# Designing a nanobody against a GIY-YIG nuclease

The target is a GIY-YIG nuclease family protein from Gemmatimonadota.

Target sequence: MNKRELVRAYKESARPMGIFRVHNTANGRSLVGRSVDLPSILNRMRTQLKFGGHPNRELQREWNALGPDVFAFEVLDTLTPPDDSPGYDPADDLRTLEAMWMERLEPFDERGYHKRPASP

Starting nanobody, numbered sequentially: QVQLVEYGGGSVQAGGYLRLSCVASGSSISIFILGWYRQAPGKERELVASITSDGRTNYADSVKGRFTISRDNAKNTVYLQMNSLKPEDTAVYYCAALPDSLGEGVYWGQGTQVTVSS

Backbone model:
């Protein structure tokens, strides 16, 4: 099976969910997010950046200035549904997992593209 | 399926202006990111301008200050006003639309020729 056939088979299988990162390897800054469909969100992020319309303005600006080759699109973590879980809703588990990665990476200001949350 | 058709291309002398329009059919573009790309002979297709659904714009450095992208969601249309045209703006200009749906790719128009002579 060639590389294209392997990629196709992967896309037709169960779609992994979890936590992703867009990583500017030139300055170490990260954008972190969660998704129920990691391949699709990473492709959409890449496409938005190439198109010039990514929602994060600072990431888009640096993409335009530095070019695509310094950016890595990564899976940081995956979320596996519990066994025998029909109707499983991953939303709370994904939020918890994302919070753990946000705490670890602290991707704010010079370390990333997130703004620190305002106090409640 | 979305179809995009460009209008307004043509020939103009340097310093002139043109206004391109791109009319979409098959779906509303109101939540799409819209853009204009261009491709000169022997060169790669490059982004010229884009506009998000909430009106945020992005421009290539080579056209900033001279070109303006806008959208009219009621007419399902995106525009590119090109002022102070230069010979290096000569290219086929393509309308592009990125839907909000996860997993959908970019829709492309067939292109319209813009030629700027000295």
């Amino acid at each position: 099976m060639n590389k294209r056939e392997l990629v196709r088979a992967y896309k037709e299988s169960a779609r992994p969910m979890g936590i992703f990162r867009v990583h500017n390897t030139a300055n170490g800054r990260s954008l972190v997010g969660r998704s129920v469909d990691l391949p699709s969100i990473l492709n959409r992020m890449r496409t938005q950046l190439k198109f010039g319309g990514h929602p994060n303005r600072e990431l888009q600006r640096e993409w335009n200035a530095l070019g695509p080759d310094v950016f890595a699109f990564e899976v940081l973590d995956t979320l596996t549904p519990p066994d025998d879980s029909p109707g499983y809703d991953p939303a709370d588990d994904l939020r918890t997992l994302e919070a753990m990665w946000m705490e670890r990476l602290e991707p704010f200001d010079e370390r990333g593209y997130h703004k620190r949350p305002a106090s409640p | 399926q979305v179809q995009l058709v460009e209008y307004g291309g043509g020939s103009v002398q340097a310093g002139g202006y043109l206004r391109l329009s791109c009319v979409a059919s098959g779906s509303s573009i109101s939540i799409f990111i819209l853009g204009w790309y261009r491709q000169a002979p022997g060169k790669e297709r490059e982004l010229v301008a884009s506009i998000t659904s909430d009106g945020r714009t992005n421009y290539a450095d080579s056209v900033k200050g001279r070109f303006t992208i806008s959208r009219d969601n009621a007419k399902n249309t995106v525009y590119l006003q090109m002022n102070s045209l230069k010979p290096e703006d000569t290219a086929v200009y393509y309308c592009a639309a990125l839907p909000d749906s996860l997993g959908e790719g970019v829709y492309w128009g067939q292109g319209t020729q813009v030629t700027v002579s000295s």

All structures and binding effects here are computed estimates, untested by experiment.

## Around the target's Phe51 and Arg44

The binder's Leu34 grazes target Phe51, and its Thr52 rests on target Gly53. What does Leu34→Pro/Thr52→Ser do?

Predicted binding is weaker than for the starting design. The candidate has no reliable placement, perhaps because proline disturbs the strand supporting CDR1.

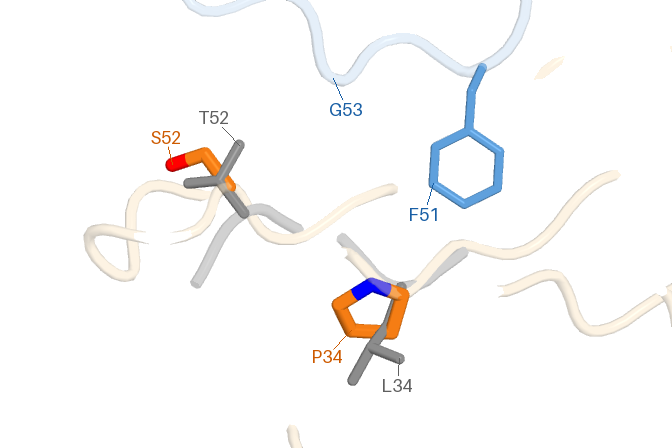
Thr52→Ser and Leu34→Pro near target Phe51 and Gly53, with old side chains gray, new ones orange and target residues blue. In every panel, a dashed line is a polar contact in that particular model; the text goes by what most predictions agree on, which may be fewer bonds.

The binder's Pro99 backbone hydrogen-bonds to target Arg44, Leu102 lies against Ser40, Ile41 and Arg44, Val106 meets Phe51, and Ser53 has no steady contact. How does Ser53→Val/Pro99→Ser/Leu102→Pro/Val106→Ile fare?

The predicted effect is negative. The pose is uncertain, and moving a proline within CDR3 may reshape that loop.

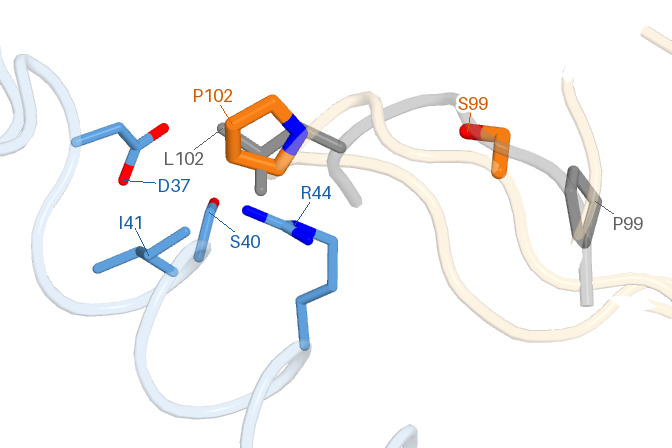
Leu102→Pro and Pro99→Ser beside target Asp37, Ser40, Ile41 and Arg44.

What follows from Gly35→Met/Ala96→Met, where the binder's glycine skims target Phe51 and its alanine sits against it?

This candidate is a poorer predicted binder, with no dependable pose. Two long side chains probably crowd the space the target's ring occupies.

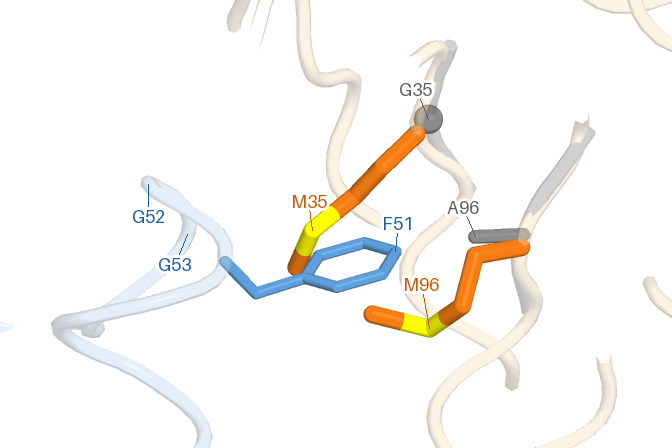
Ala96→Met and Gly35→Met, overlaid on the earlier pose, with target Phe51, Gly52 and Gly53.

Leu34→Phe/Leu102→Gly replaces one binder leucine at the edge of target Phe51 and another on Ser40, Ile41 and Arg44. What is the effect?

It is expected to reduce affinity. No clear pose emerges, though glycine plausibly gives up packing and loosens CDR3.

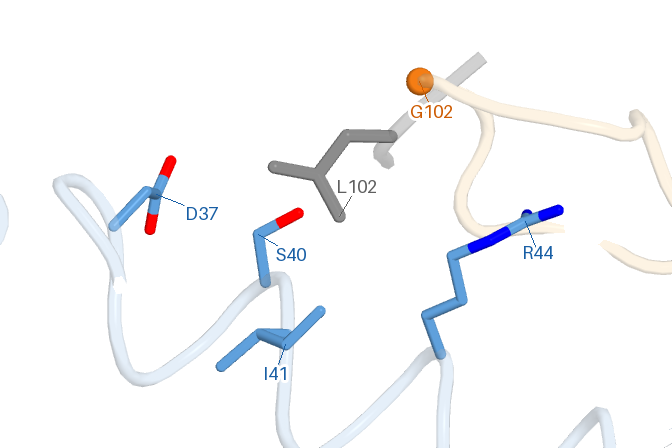
Leu102→Gly near target Asp37, Ser40, Ile41 and Arg44.

The binder's Leu98 covers target Thr47, Gln48 and Phe51, and Val106 also meets that ring. What about Leu98→Ile/Val106→Gln?

The pair is predicted to impair binding, so the start remains the running best. The placement is unreliable; altered branching and a polar amide may suit the aromatic ring poorly.

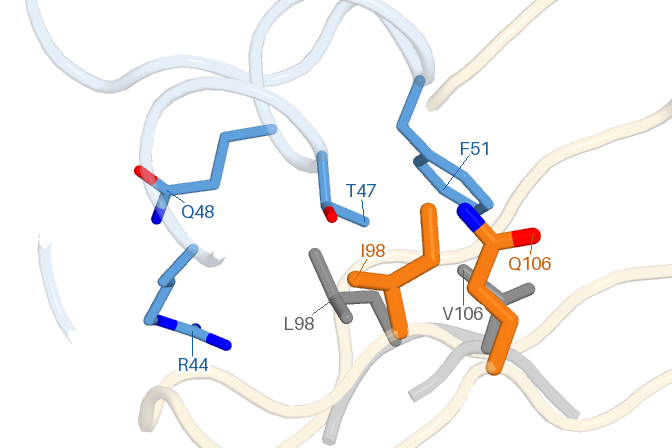
Leu98→Ile and Val106→Gln, overlaid on the earlier pose, with target Arg44, Thr47, Gln48 and Phe51.

## CDR2 and the helix bearing Arg57

The binder's Ile33 touches target Phe51 and Gly53, while Arg56 hydrogen-bonds to the His54 backbone and lies against Arg57. How does Ile33→Val/Arg56→Trp compare?

Predicted binding is stronger, and this candidate becomes the running best. Val33 keeps the same partners, and Trp56 spreads over target Arg57, Gln60 and Arg61. The binder's Asp54 gains a salt bridge to Arg57 and Ser101 a backbone hydrogen bond to Arg44, while Tyr37 loses its bond to the Lys50 backbone. Replacing a repelling positive charge with a broad ring likely helps, although neither change is tested alone.

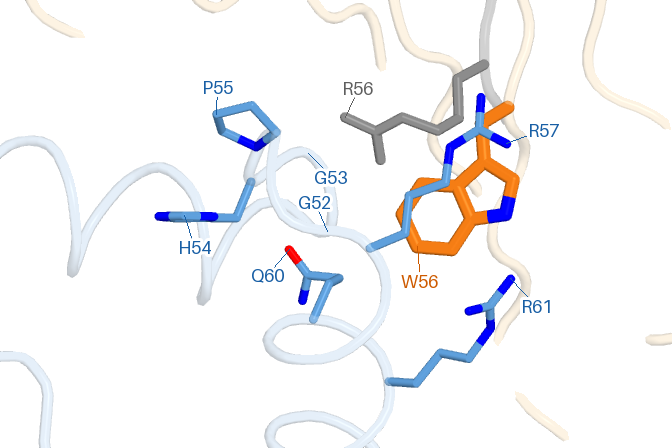
Arg56→Trp with target Gly52 to Pro55, Arg57, Gln60 and Arg61.

With the binder's Thr52 now just brushing target Gly53 and Trp56 lying on Arg57, Gln60 and Arg61, what does Thr52→Asn/Trp56→Thr do?

Predicted binding is much weaker. The pose is unresolved, and threonine is probably too small to cover the tryptophan's patch.

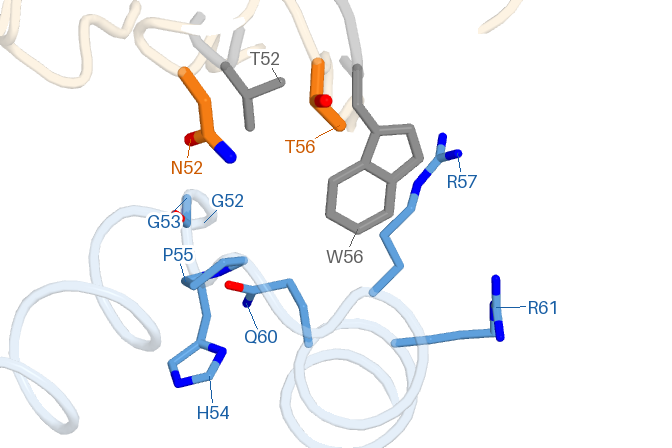
Trp56→Thr and Thr52→Asn with target Gly52 to Pro55, Arg57, Gln60 and Arg61.

## The Phe51–Gly52 backbone and the Arg44 face

The binder's Ser50 hydrogen-bonds to the backbone of target Phe51 and Gly52, and Leu102 still meets Ser40, Ile41 and Arg44. What comes of Ser50→Gly/Leu102→Lys?

The predicted effect is strongly negative, with no trustworthy pose. Glycine removes the bonding hydroxyl, and lysine may be repelled by Arg44.

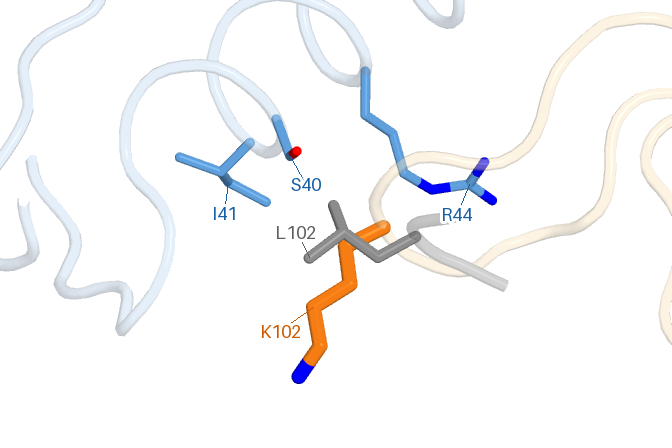
Leu102→Lys, overlaid on the earlier pose, with target Ser40, Ile41 and Arg44.

How does Thr52→Asn/Leu102→Met fare, given the binder threonine's light touch on target Gly53 and the leucine's hold on Ser40, Ile41 and Arg44?

It is a poorer predicted binder. Met102 keeps those partners and Asn52 only grazes target Gly52, Gly53 and His54. The binder's Ser50 loses its hydrogen bond to Phe51, which may explain the decline.

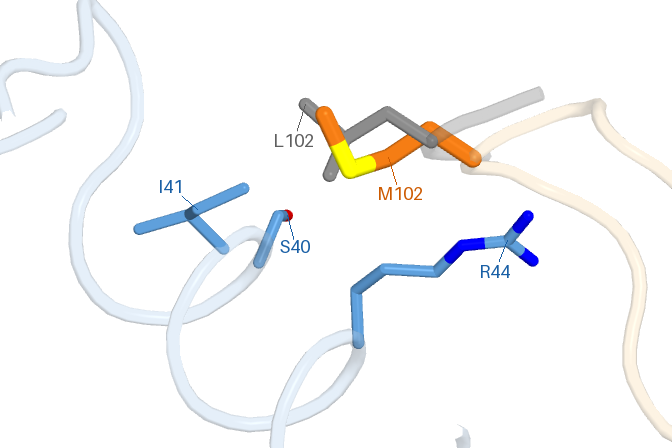
Leu102→Met beside target Ser40, Ile41 and Arg44.

The binder's Leu34 and Val106 border target Phe51, Leu102 lies on Ser40, Ile41 and Arg44, and Glu104 skims Arg44. What does Leu34→Phe/Leu102→Phe/Glu104→Leu/Val106→Ile bring?

The set is expected to reduce affinity. Phe34 and Ile106 keep their predecessors' contacts, but Phe102 only brushes Ser40 and Arg44, and Leu104 finds no steady partner. Thinner coverage around Arg44 is the likely cost.

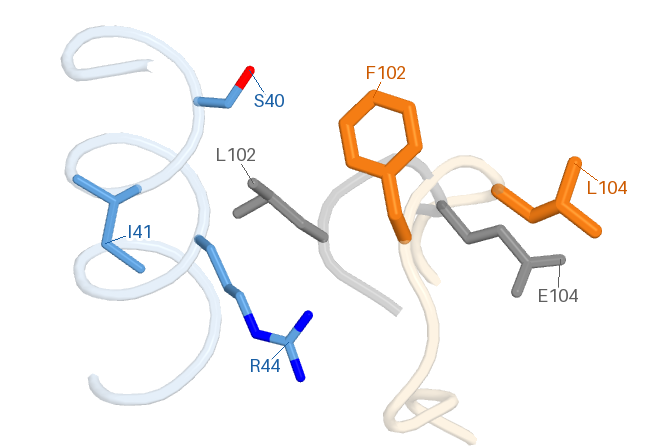
Leu102→Phe and Glu104→Leu near target Ser40, Ile41 and Arg44.

The binder's Ser50 bonds to the target's Phe51–Gly52 backbone, Asn58 bonds to Gly52 and Asn64, Ala96 meets Phe51, and Asp100 now only grazes Arg44. What about Ser50→Met/Asn58→His/Ala96→Ser/Asp100→Lys?

This is predicted to impair binding severely. No pose is convincing, plausibly because hydrogen bonds are disrupted and a positive charge arrives near Arg44.

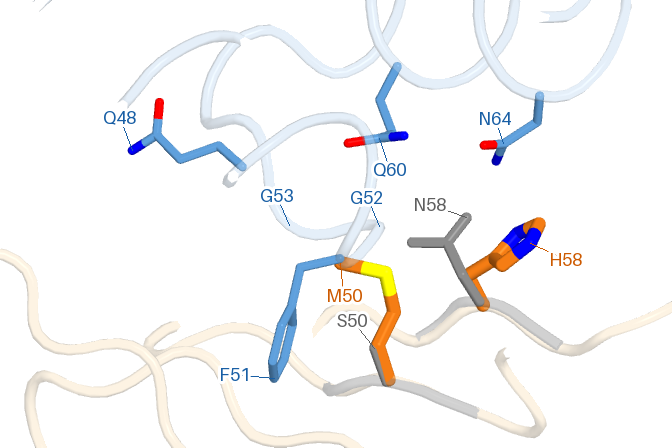
Asn58→His and Ser50→Met, overlaid on the earlier pose, with target Gln48, Phe51, Gly52, Gly53, Gln60 and Asn64.

The binder's Gly55 has no steady contact, Pro99 bonds through its backbone to target Arg44, Glu104 skims Arg44, and Val106 meets Phe51. How does Gly55→Arg/Pro99→Ser/Glu104→Phe/Val106→Ile compare?

It is expected to enhance affinity, and all four changes enter the running best. Phe104 lies across target Arg44, Thr47 and Gln48, and Ile106 reaches Thr47 as well as Phe51; Arg55 and Ser99 have no steady partners. The binder's Ser50 loses its bond to Gly52, Leu98 leaves Thr47, and Leu102 leaves Ser40. The ring may outweigh these losses by covering a surface that leucine at 104 did not, but its contribution is not isolated.

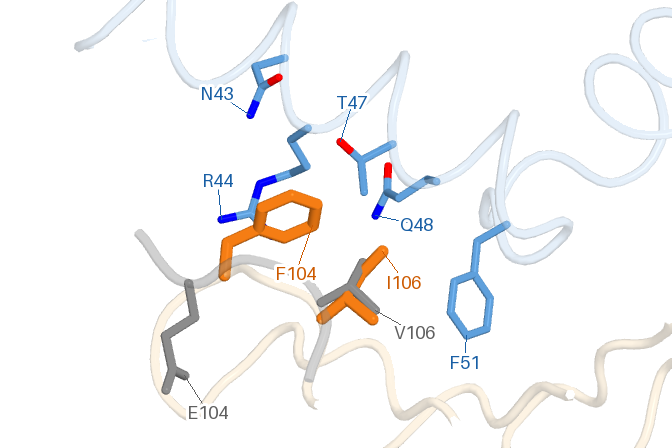
Glu104→Phe and Val106→Ile with target Asn43, Arg44, Thr47, Gln48 and Phe51.

The binder's Trp56 covers target Arg57, Gln60 and Arg61, Leu98 meets Gln48 and Phe51, Asp100 forms a salt bridge with Arg44, and Ile106 touches Thr47 and Phe51. What does Trp56→Ile/Leu98→Gln/Asp100→Glu/Ile106→Val do?

The candidate is a far poorer predicted binder. Its placement is uncertain, and it probably sacrifices packing on both target helices.

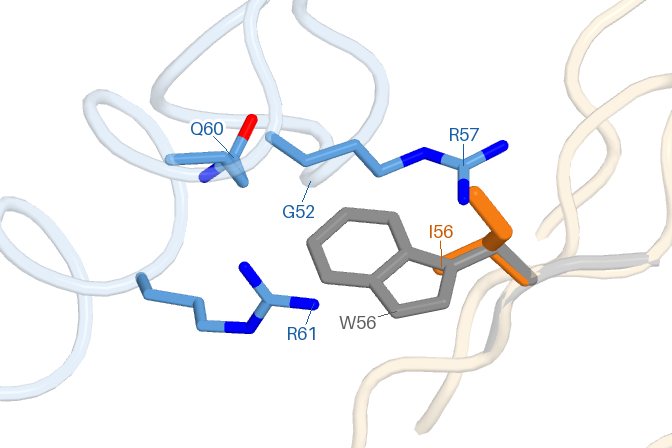
Trp56→Ile, overlaid on the earlier pose, with target Gly52, Arg57, Gln60 and Arg61.

## CDR1 and the surroundings of Phe51

Neither Ile31 nor Phe32 of the binder touches the target steadily. What is the effect of Ile31→Asp/Phe32→Met?

The predicted effect is positive, making this the running best. Neither new residue gains a steady partner, so the contacts do not explain the result.

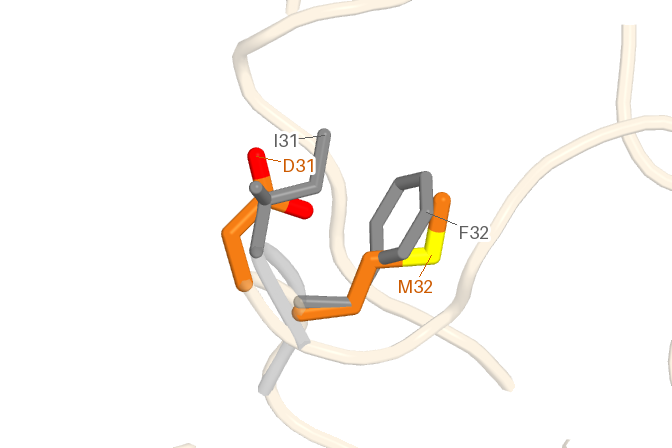
Ile31→Asp and Phe32→Met, with no target residue close enough to draw.

The binder's Val33 meets target Phe51 and Gly53, Leu34 grazes Phe51, Ser50 both touches and bonds to it, and Phe104 covers Arg44, Thr47 and Gln48. How does Val33→Ile/Leu34→Ser/Ser50→Asp/Phe104→Tyr fare?

It is expected to reduce affinity sharply, and no reliable pose is found. Burying aspartate's charge beside Phe51 is one plausible cause among the four changes.

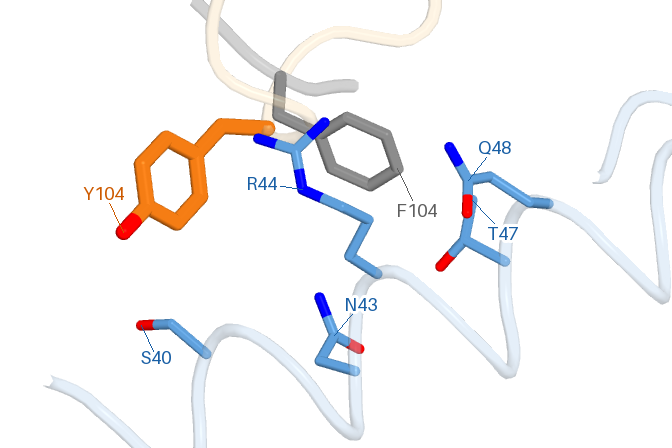
Phe104→Tyr, overlaid on the earlier pose, with target Ser40, Asn43, Arg44, Thr47 and Gln48.

The binder's Leu34, Ser50 and Leu98 adjoin target Phe51, Leu98 also meets Gln48, and Asn58 bonds to Gly52 and Asn64. What follows from Leu34→Asn/Ser50→Pro/Asn58→Ile/Leu98→Tyr?

Predicted binding is far weaker, and the pose is unsettled. Proline and isoleucine cannot make the side-chain hydrogen bonds they replace, and tyrosine may crowd Phe51.

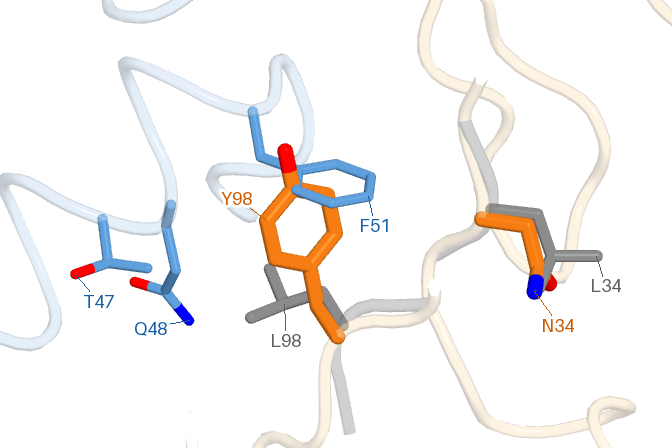
Leu98→Tyr and Leu34→Asn, overlaid on the earlier pose, with target Thr47, Gln48 and Phe51.

## What the target asks of a binder

The best design carries Ile31→Asp/Phe32→Met/Ile33→Val/Gly55→Arg/Arg56→Trp/Pro99→Ser/Glu104→Phe/Val106→Ile. It is a far better predicted binder than the start, with a moderately confident modeled interface.

Its sequence: QVQLVEYGGGSVQAGGYLRLSCVASGSSISDMVLGWYRQAPGKERELVASITSDRWTNYADSVKGRFTISRDNAKNTVYLQMNSLKPEDTAVYYCAALSDSLGFGIYWGQGTQVTVSS

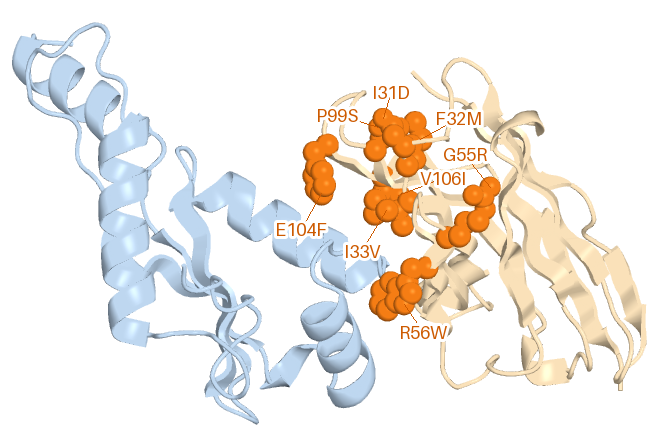
The final complex, with the target pale blue, the binder pale orange and changed side chains as orange spheres.

The predictions favor enclosing target Phe51 with the binder's largely nonpolar Val33, Tyr37, Leu47, Ala96, Leu98 and Ile106. They also favor small polar side chains at binder positions 50 and 58: serine bonds to the Phe51 backbone, and asparagine to Gly52 and Asn64.

On either side, the favored arrangement pairs an aromatic ring with an acid. The binder's Trp56 covers target Arg57, Gln60 and Arg61 while Asp54 pairs with Arg57; its Phe104 covers Arg44, Thr47 and Gln48 while Asp100 pairs with Arg44.

Since every candidate combines changes, the cautions are inferences. The predictions argue against positive charges facing these arginines, bulky or charged additions beside Phe51, trading Trp56 for a smaller aliphatic or polar residue, and replacing the binder's Leu34, Ser50, Asn58, Leu98 or Leu102.